The target is a GFA family protein from Mesorhizobium. The site is a largely helical surface bordered by a glycine-rich loop and the C-terminus, and the binder is a 63-residue minibinder that faces it with its second and third helices.

Target sequence: MAHDPIDTLGKATRHNMLVKAECSCGNVRYCRSADLMMVYGGGVDPLKLKFDCSRCKPTVKITLIEVHPEHLPKRLMIHKPMKIDGKIHWHTERFRG

Starting binder sequence: MKKISDATKEEIIEAFKQQPNYPKIKDVIEDAQGLPDEEFKKEIRNVYKILKKGGFVDDIFKD

Predicted structure:
């Protein structure tokens, strides 16, 4: 009966979820929900985030992914946003769990 | 300092409120407040682990 949809970055963080952004051009990026929360706020719906793609711009599909090591790429890279001087800069680091 | 299991719900919330990043994490703490105390502590322990690993909070609990 009580379904608690994961419709905020705070909830996604609590469930330790990754945010997967798939561009129509085939680029796929993974972000930690906690990293996104620290930039966008915990009240923001992760499915409504805007991810720019340098190649195809308009279409990004966003999904929430539970962390299951057997279902994730072995050497997964995480894209981490950082807000510097009011602008968001993106960095890559290896996902370690 | 205490383990989360040894602290009251109120002590846990106050400790997070004193963190510099509390404005960014308050929603996740407030979302858990509606849970019974033992479920709150279990969820907060998971959140604390995640936030500490990211460097977003200080070492405020023994966990």
């Amino acid at each position: 009966m009580a379904h608690d949809p994961i419709d905020t970055l705070g909830k996604a963080t609590r469930h330790n979820m990754l945010v997967k952004a798939e561009c129509s051009c085939g680029n796929v990026r993974y972000c930690r929900s906690a990293d996104l929360m620290m930039v966008y706020g915990g009240g923001v719906d992760p499915l409504k985030l805007k991810f720019d793609c340098s190649r195809c711009k308009p279409t990004v599909k966003i999904t929430l992914i539970e962390v299951h090591p057997e279902h994730l790429p072995k050497r997964l890279m995480i894209h981490k946003p950082m807000k510097i001087d009011g602008k968001i800069h993106w960095h890559t680091e290896r996902f370690r769990g | 300092m205490k383990k989360i299991s040894d602290a009251t719900k109120e002590e846990i919330i106050e400790a997070f409120k004193q963190q510099p990043n509390y404005p960014k994490i308050k929603d996740v703490i407030e979302d858990a407040q509606g849970l019974p105390d033992e479920e709150f502590k279990k969820e907060i322990r998971n959140v604390y682990k995640i936030l500490k690993k990211g460097g977003f909070v200080d070492d405020i609990f023994k966990d």

In the starting complex, binder N21, K24, I25 and F56 gather around target M38, while binder V28, E43 and V47 meet target R14, with E43 forming a salt bridge. Each variant is made from, and compared with, the baseline, the best design up to that point. All structures and effects are computational predictions, and none is confirmed by experiment.

## Variant 1: K24W, D27T

For the K24W/D27T variant, predicted affinity stays about level with the baseline. In binder helix 2, W24 keeps the packing on target M38, adds G41 and forms a backbone hydrogen bond with G42. Binder T27, like the aspartate, hydrogen-bonds to the backbone of target G43. The preserved contacts may explain the tolerance, and neither mutation is carried forward.

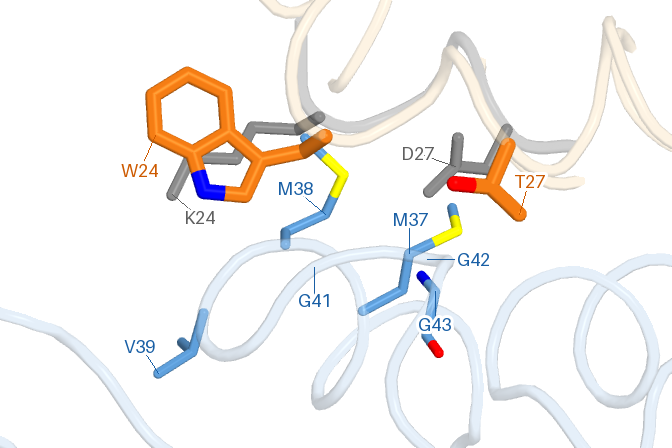
K24W and D27T beside target M38 and G41 to G43, with old side chains in gray, new ones in orange and target residues in blue. Here and below, any dashes link polar atoms that lie close in one sampled model; the text counts only contacts that most of the models share.

## Variant 2: K53R, F56Y

The K53R/F56Y pair is predicted to be an affinity-enhancing change. In the loop after binder helix 3, Y56 retains the ring packing on target A34, D35 and M38 and gains a hydrogen bond to D35, as its hydroxyl allows. Binder R53 keeps the hydrogen bond to the backbone of target G97 and adds packing there, although it approaches the like charge of target R32. Either mutation could supply the gain, and both enter the baseline.

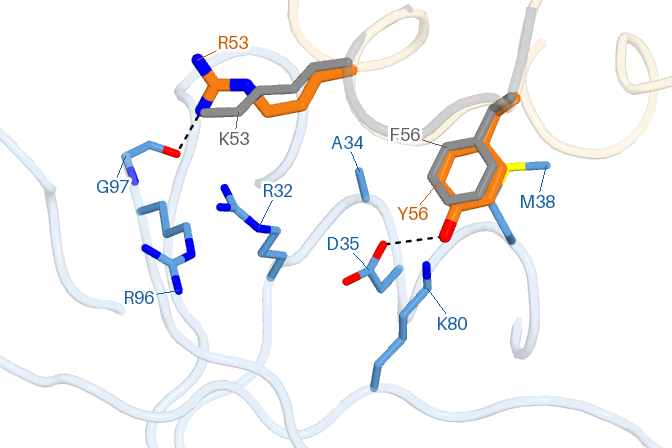
F56Y and K53R with target R32, A34, D35, M38 and G97.

## Variant 3: Y56W

The Y56W variant's computed affinity decreases. Tryptophan still hydrogen-bonds to target D35 but trades A34 for K80 and M82. Although helix 3 gains hydrogen bonds, binder I25 loses target M37 and binder D27 loses target G42 and G43. The larger ring may shift the binder at the expense of helix 2, and tyrosine is retained.

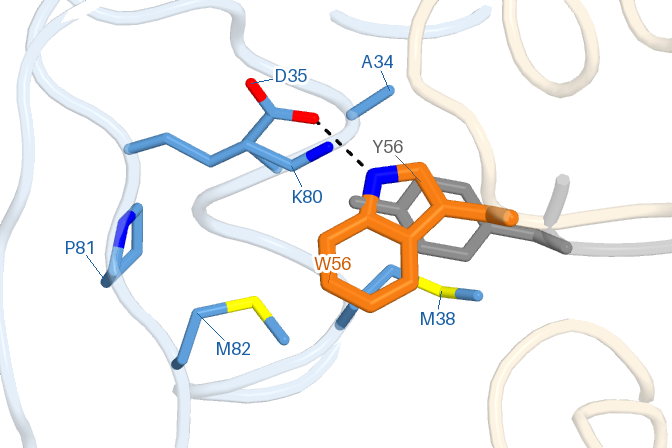
Y56W with target A34, D35, M38, K80 and M82.

## Variant 4: G54L

In the G54L variant, modelled recognition of the target is better. The glycine in helix 3 has no stable contact, whereas leucine lies against target R32, which is no longer close to binder R53. Binder K24 also gains hydrogen bonds to the backbone of target V39 and G42. Leucine plausibly covers the aliphatic part of the arginine and steadies the helix, and it joins the baseline.

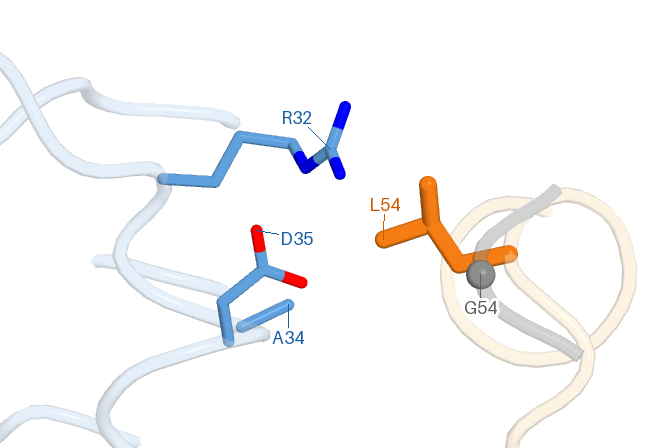
G54L with target R32, A34 and D35.

## Variant 5: K24G, V28Y, D31E

Adding K24G, V28Y and D31E to helix 2 is expected to weaken binding. Binder G24 only grazes the target patch around M38 that lysine covered. Binder Y28 keeps target G10 but loses M37, and binder E31 lacks the aspartate's salt bridge to target R14. Binder D27 also leaves the glycine-rich loop. These losses cannot be weighed separately, and the baseline stands.

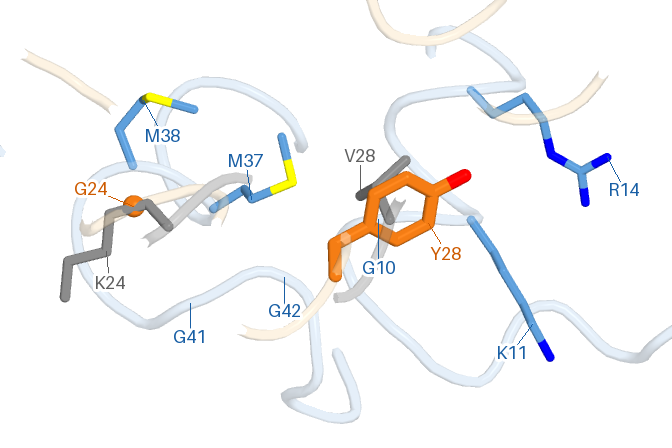
K24G and V28Y with target G10, R14, M37, M38, G41 and G42.

## Variant 6: I50E, L54T, Y56F

For the I50E/L54T/Y56F variant, predicted affinity falls far below the baseline, and the binder cannot be placed reliably. In the baseline, these positions contact target N16, R32 and D35, respectively. Making two hydrophobic contacts polar while removing the tyrosine hydroxyl may undermine this end of the interface. None of the three is kept.

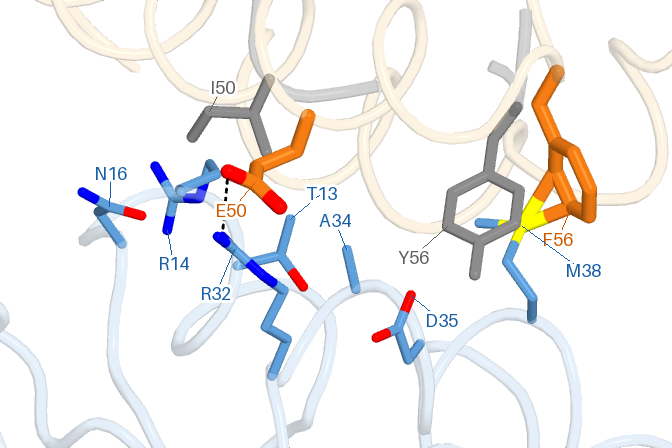
I50E and Y56F with target T13, N16, A34, D35 and M38.

## Variant 7: K24G, V28Y, E43D

The K24G/V28Y/E43D combination is modelled as an affinity-reducing change. Binder D43 preserves both the salt bridge and the packing with target R14. The visible losses lie in helix 2, where G24 scarcely reaches the target, Y28 lacks valine's contact with target M37, and D31 loses its salt bridge to target R14. The baseline is unchanged.

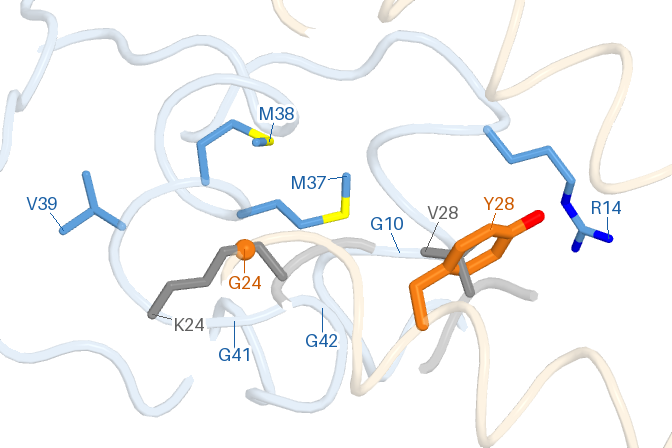
K24G and V28Y with target G10, R14, M37, M38 and V39.

## Variant 8: V28Y, G34K, N46I

The V28Y/G34K/N46I variant's predicted affinity increases. Here, with K24 present, binder Y28 reaches target M1, G10 and R14. Binder I46, in helix 3, also rests on R14, where asparagine had no lasting contact, while binder position 34 stays out of the interface. Enclosing the long arginine side chain may outweigh the losses, which include the salt bridge from binder D31. The individual contributions are unresolved, and all three mutations enter the baseline.

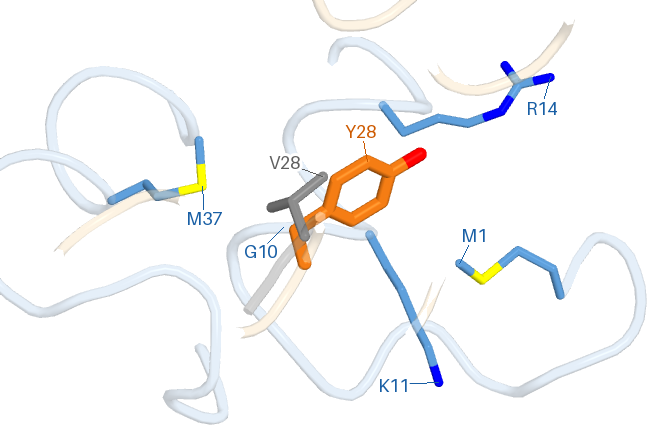
V28Y with target M1, G10, K11, R14 and M37.

## Variant 9: K24G, E30K, Q33E

In the K24G/E30K/Q33E variant, predicted recognition is poorer. Binder G24 retains the backbone hydrogen bond with target G42 but gives up the packing on M38, V39 and G41 and the hydrogen bond to V39. Binder positions 30 and 33 have no steady target contact before or after, making K24G the likeliest cause. The variant is set aside.

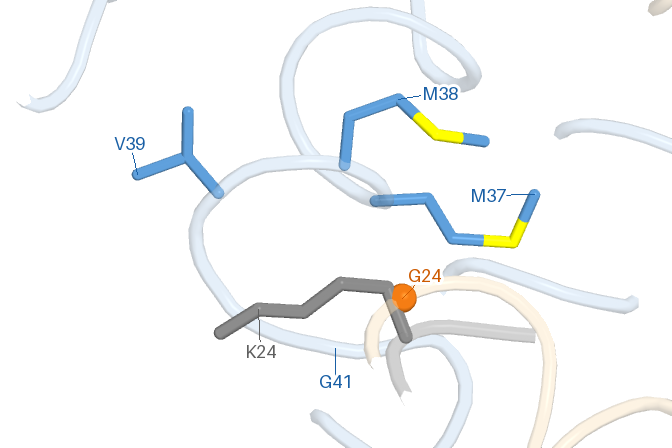
K24G with target M37, M38, V39 and G41.

## Variant 10: M1L, E14D, K24G

Adding M1L, E14D and K24G to the binder is predicted to make binding weaker. The first two, at the N-terminus and in helix 1, do not engage the target. Glycine again removes lysine's side-chain contacts, and binder Y28 slips off target R14. A new contact between binder L51 and target M38 apparently does not compensate, and the baseline stands.

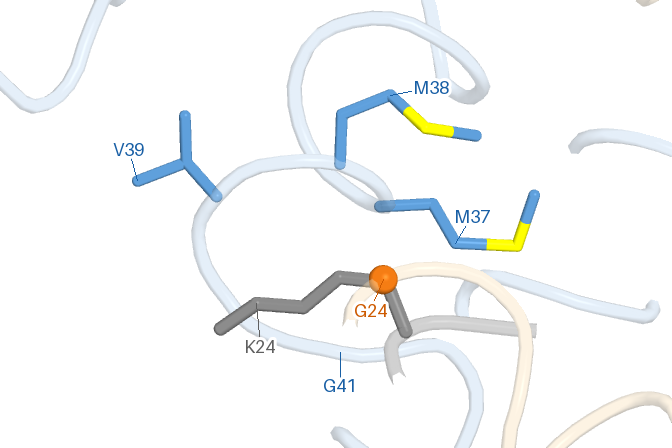
K24G beside target M37 to V39 and G41.

## Variant 11: D31E, I46N, R53K

For the D31E/I46N/R53K variant, computed affinity drops sharply, with no dependable pose. In the baseline, binder I46 contacts target R14, binder R53 hydrogen-bonds to target G97, and binder D31 only brushes target M1 and K11. Lost packing on R14 may contribute, but N46 and K53 both occur in the starting binder, so the contacts do not fully explain the size of the drop. The mutations are discarded.

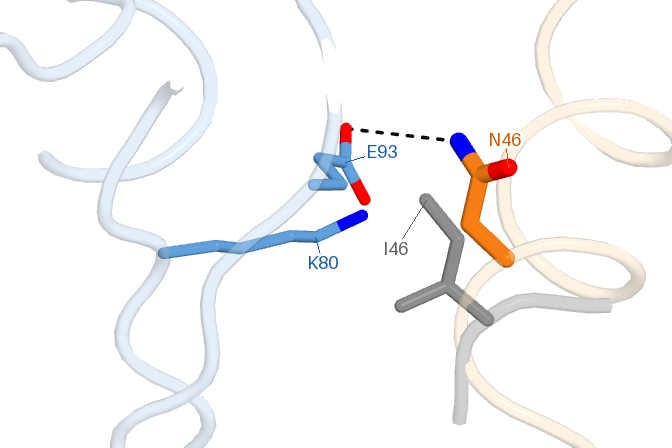
I46N with target K80 and E93, the baseline binder superposed on the variant's pose.

## Variant 12: D6E, Q33E

The D6E/Q33E pair is predicted to be a strongly affinity-reducing change, and the binder adopts a different pose. Neither loop position 6 nor helix 2 position 33 holds a target contact in either complex, so the contacts offer no explanation. The baseline is retained.

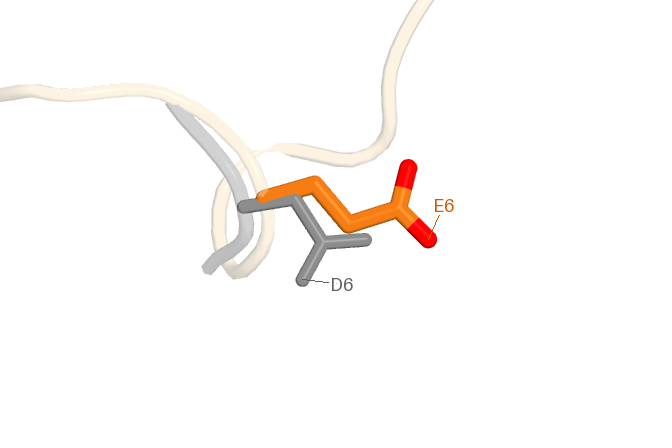
D6E with the baseline binder superposed on the variant's pose and no target residue near enough to draw.

## Variant 13: K24G

The K24G variant's modelled affinity decreases. On its own, glycine removes the packing on target M38, V39 and G41 and the hydrogen bond to V39, while the backbone bond to G42 survives. Binder Y28 also loses target R14. Since tryptophan is tolerated in variant 1, the position probably needs a side chain that covers this patch more than it needs a charge. Glycine may also loosen helix 2. Lysine stays.

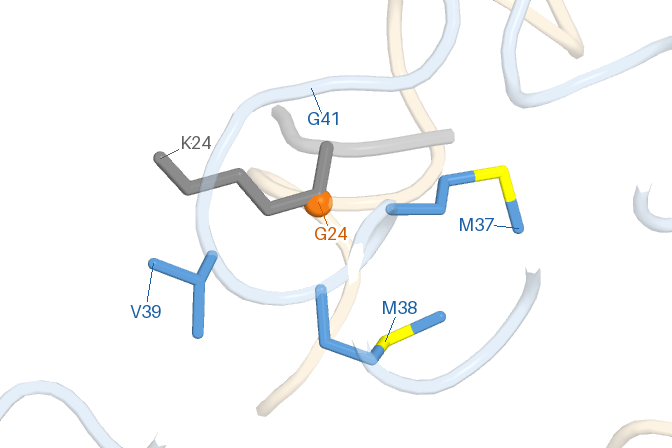
K24G next to target M37, M38, V39 and G41.

## Variant 14: E43Q

In the E43Q variant, predicted recognition is far poorer, and no reliable pose emerges. Glutamine has nearly the shape of glutamate but cannot form its salt bridge from helix 3 to target R14. As aspartate preserves that bridge in variant 7, the negative charge appears to be the important feature. Glutamate is kept.

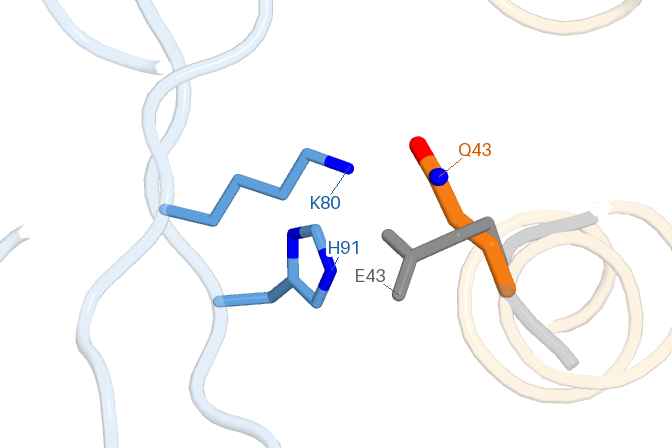
E43Q with target K80 and H91, the baseline binder superposed on the variant's pose.

## Variant 15: D6E, K24G

Adding D6E and K24G is expected to make binding weaker. Binder position 6 remains outside the interface, and binder G24 holds only the backbone bond with target G42. The result resembles that of K24G alone, which suggests that D6E by itself does not account for the large loss in variant 12. Neither mutation is adopted.

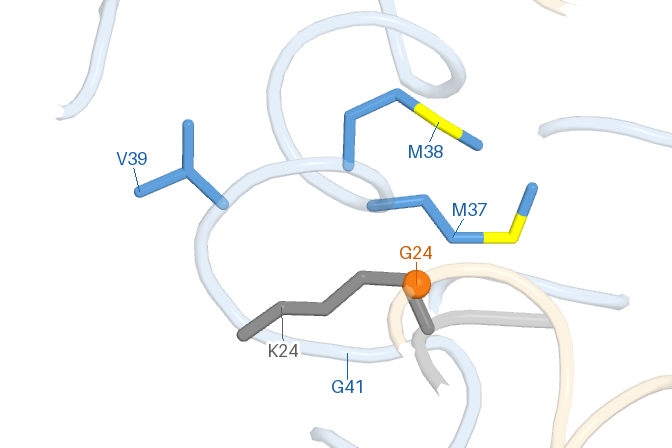
K24G alongside target M37 to V39 and G41.

## Variant 16: E43F, I50T, Y56K

For the E43F/I50T/Y56K variant, predicted affinity falls steeply, and the binder's placement is uncertain. The mutations remove the charge paired with target R14, shrink the side chain on target T13, and replace the ring on target A34, D35 and M38. Given variant 14, the lost charge could suffice, though the other two may contribute. The baseline stands.

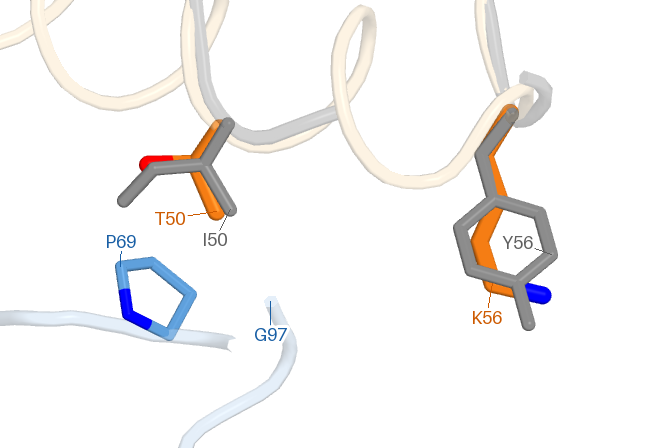
Y56K and I50T with target P69 and G97, the baseline binder superposed on the variant's pose.

## Variant 17: L35I

L35I is computed to be a strongly affinity-reducing change, leaving no trustworthy pose. Binder L35 lies in the loop between helices 2 and 3 and touches target M1. That single contact hardly explains so large an effect, although isoleucine's branching next to the backbone might disturb the turn that positions the helices. Leucine is retained.

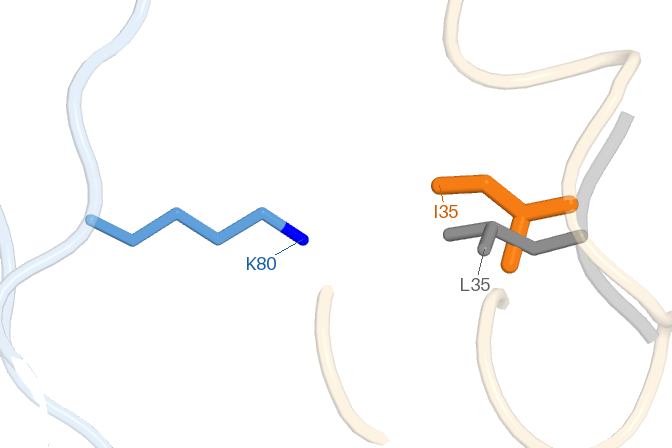
L35I with target K80, the baseline binder superposed on the variant's pose.

## Variant 18: K24G, V57F

The K24G/V57F variant's predicted affinity decreases greatly. Binder G24 again lacks the contacts with target M38, V39 and G41, while binder loop position 57 has no steady contact as either residue. The loss exceeds that of K24G alone, implicating V57F for a reason the contacts do not reveal. Neither is kept.

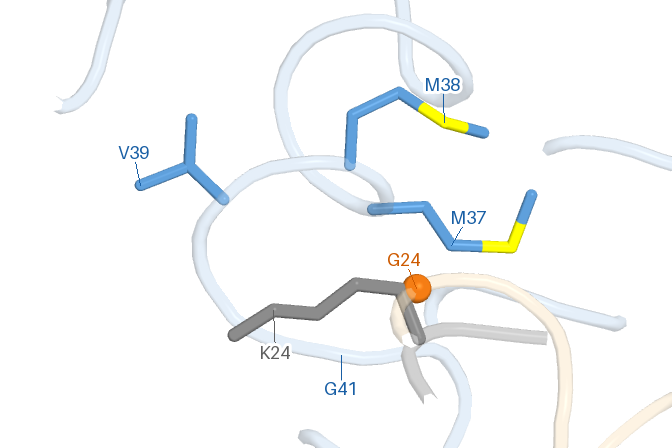
K24G near target M37, M38, V39 and G41.

## The final design and the target's preferences

The best design is variant 8, which carries V28Y, G34K, N46I, K53R, G54L and F56Y. It is predicted to bind far better than the starting binder, and its interface is modelled with confidence.

Final binder sequence: MKKISDATKEEIIEAFKQQPNYPKIKDYIEDAQKLPDEEFKKEIRIVYKILKRLGYVDDIFKD

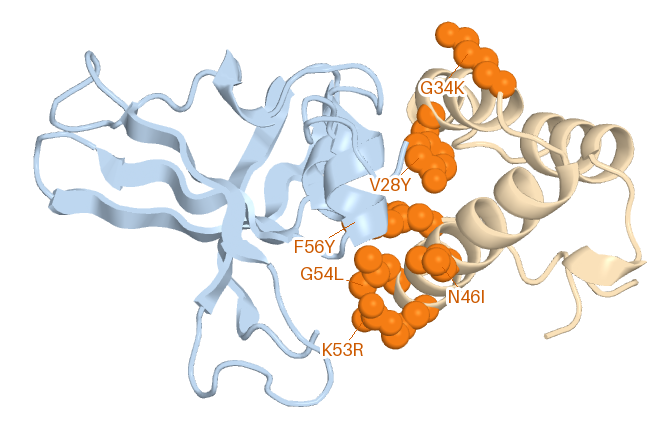
The whole final complex, with the target in pale blue, the binder in pale orange and side chains that differ from the start as orange spheres.

At target R14, the predictions favor a negative charge at binder position 43, with aromatic and aliphatic packing from binder Y28, I46 and V47. Binder I50 and L51 extend this nonpolar face onto target T13 and M37. At target M38 and the glycine-rich loop, they favor a substantial side chain at binder position 24, flanked by N21 and I25, and a polar residue at position 27 that can hydrogen-bond to the target backbone.

At the other end of the site, the predictions favor leucine at binder position 54 against target R32, and tyrosine at 56, whose ring fits over target A34 and M38 while it hydrogen-bonds to D35. Binder R53 reaches target G97, though its benefit is not separated from that of Y56.

The predictions disfavor neutralizing binder E43, reducing K24 to glycine, enlarging Y56 to tryptophan and exchanging L35 for isoleucine, as well as combinations that make I50 and L54 polar. They also argue against assuming that positions outside the interface are free to change, since mutations there can alter the whole modelled pose.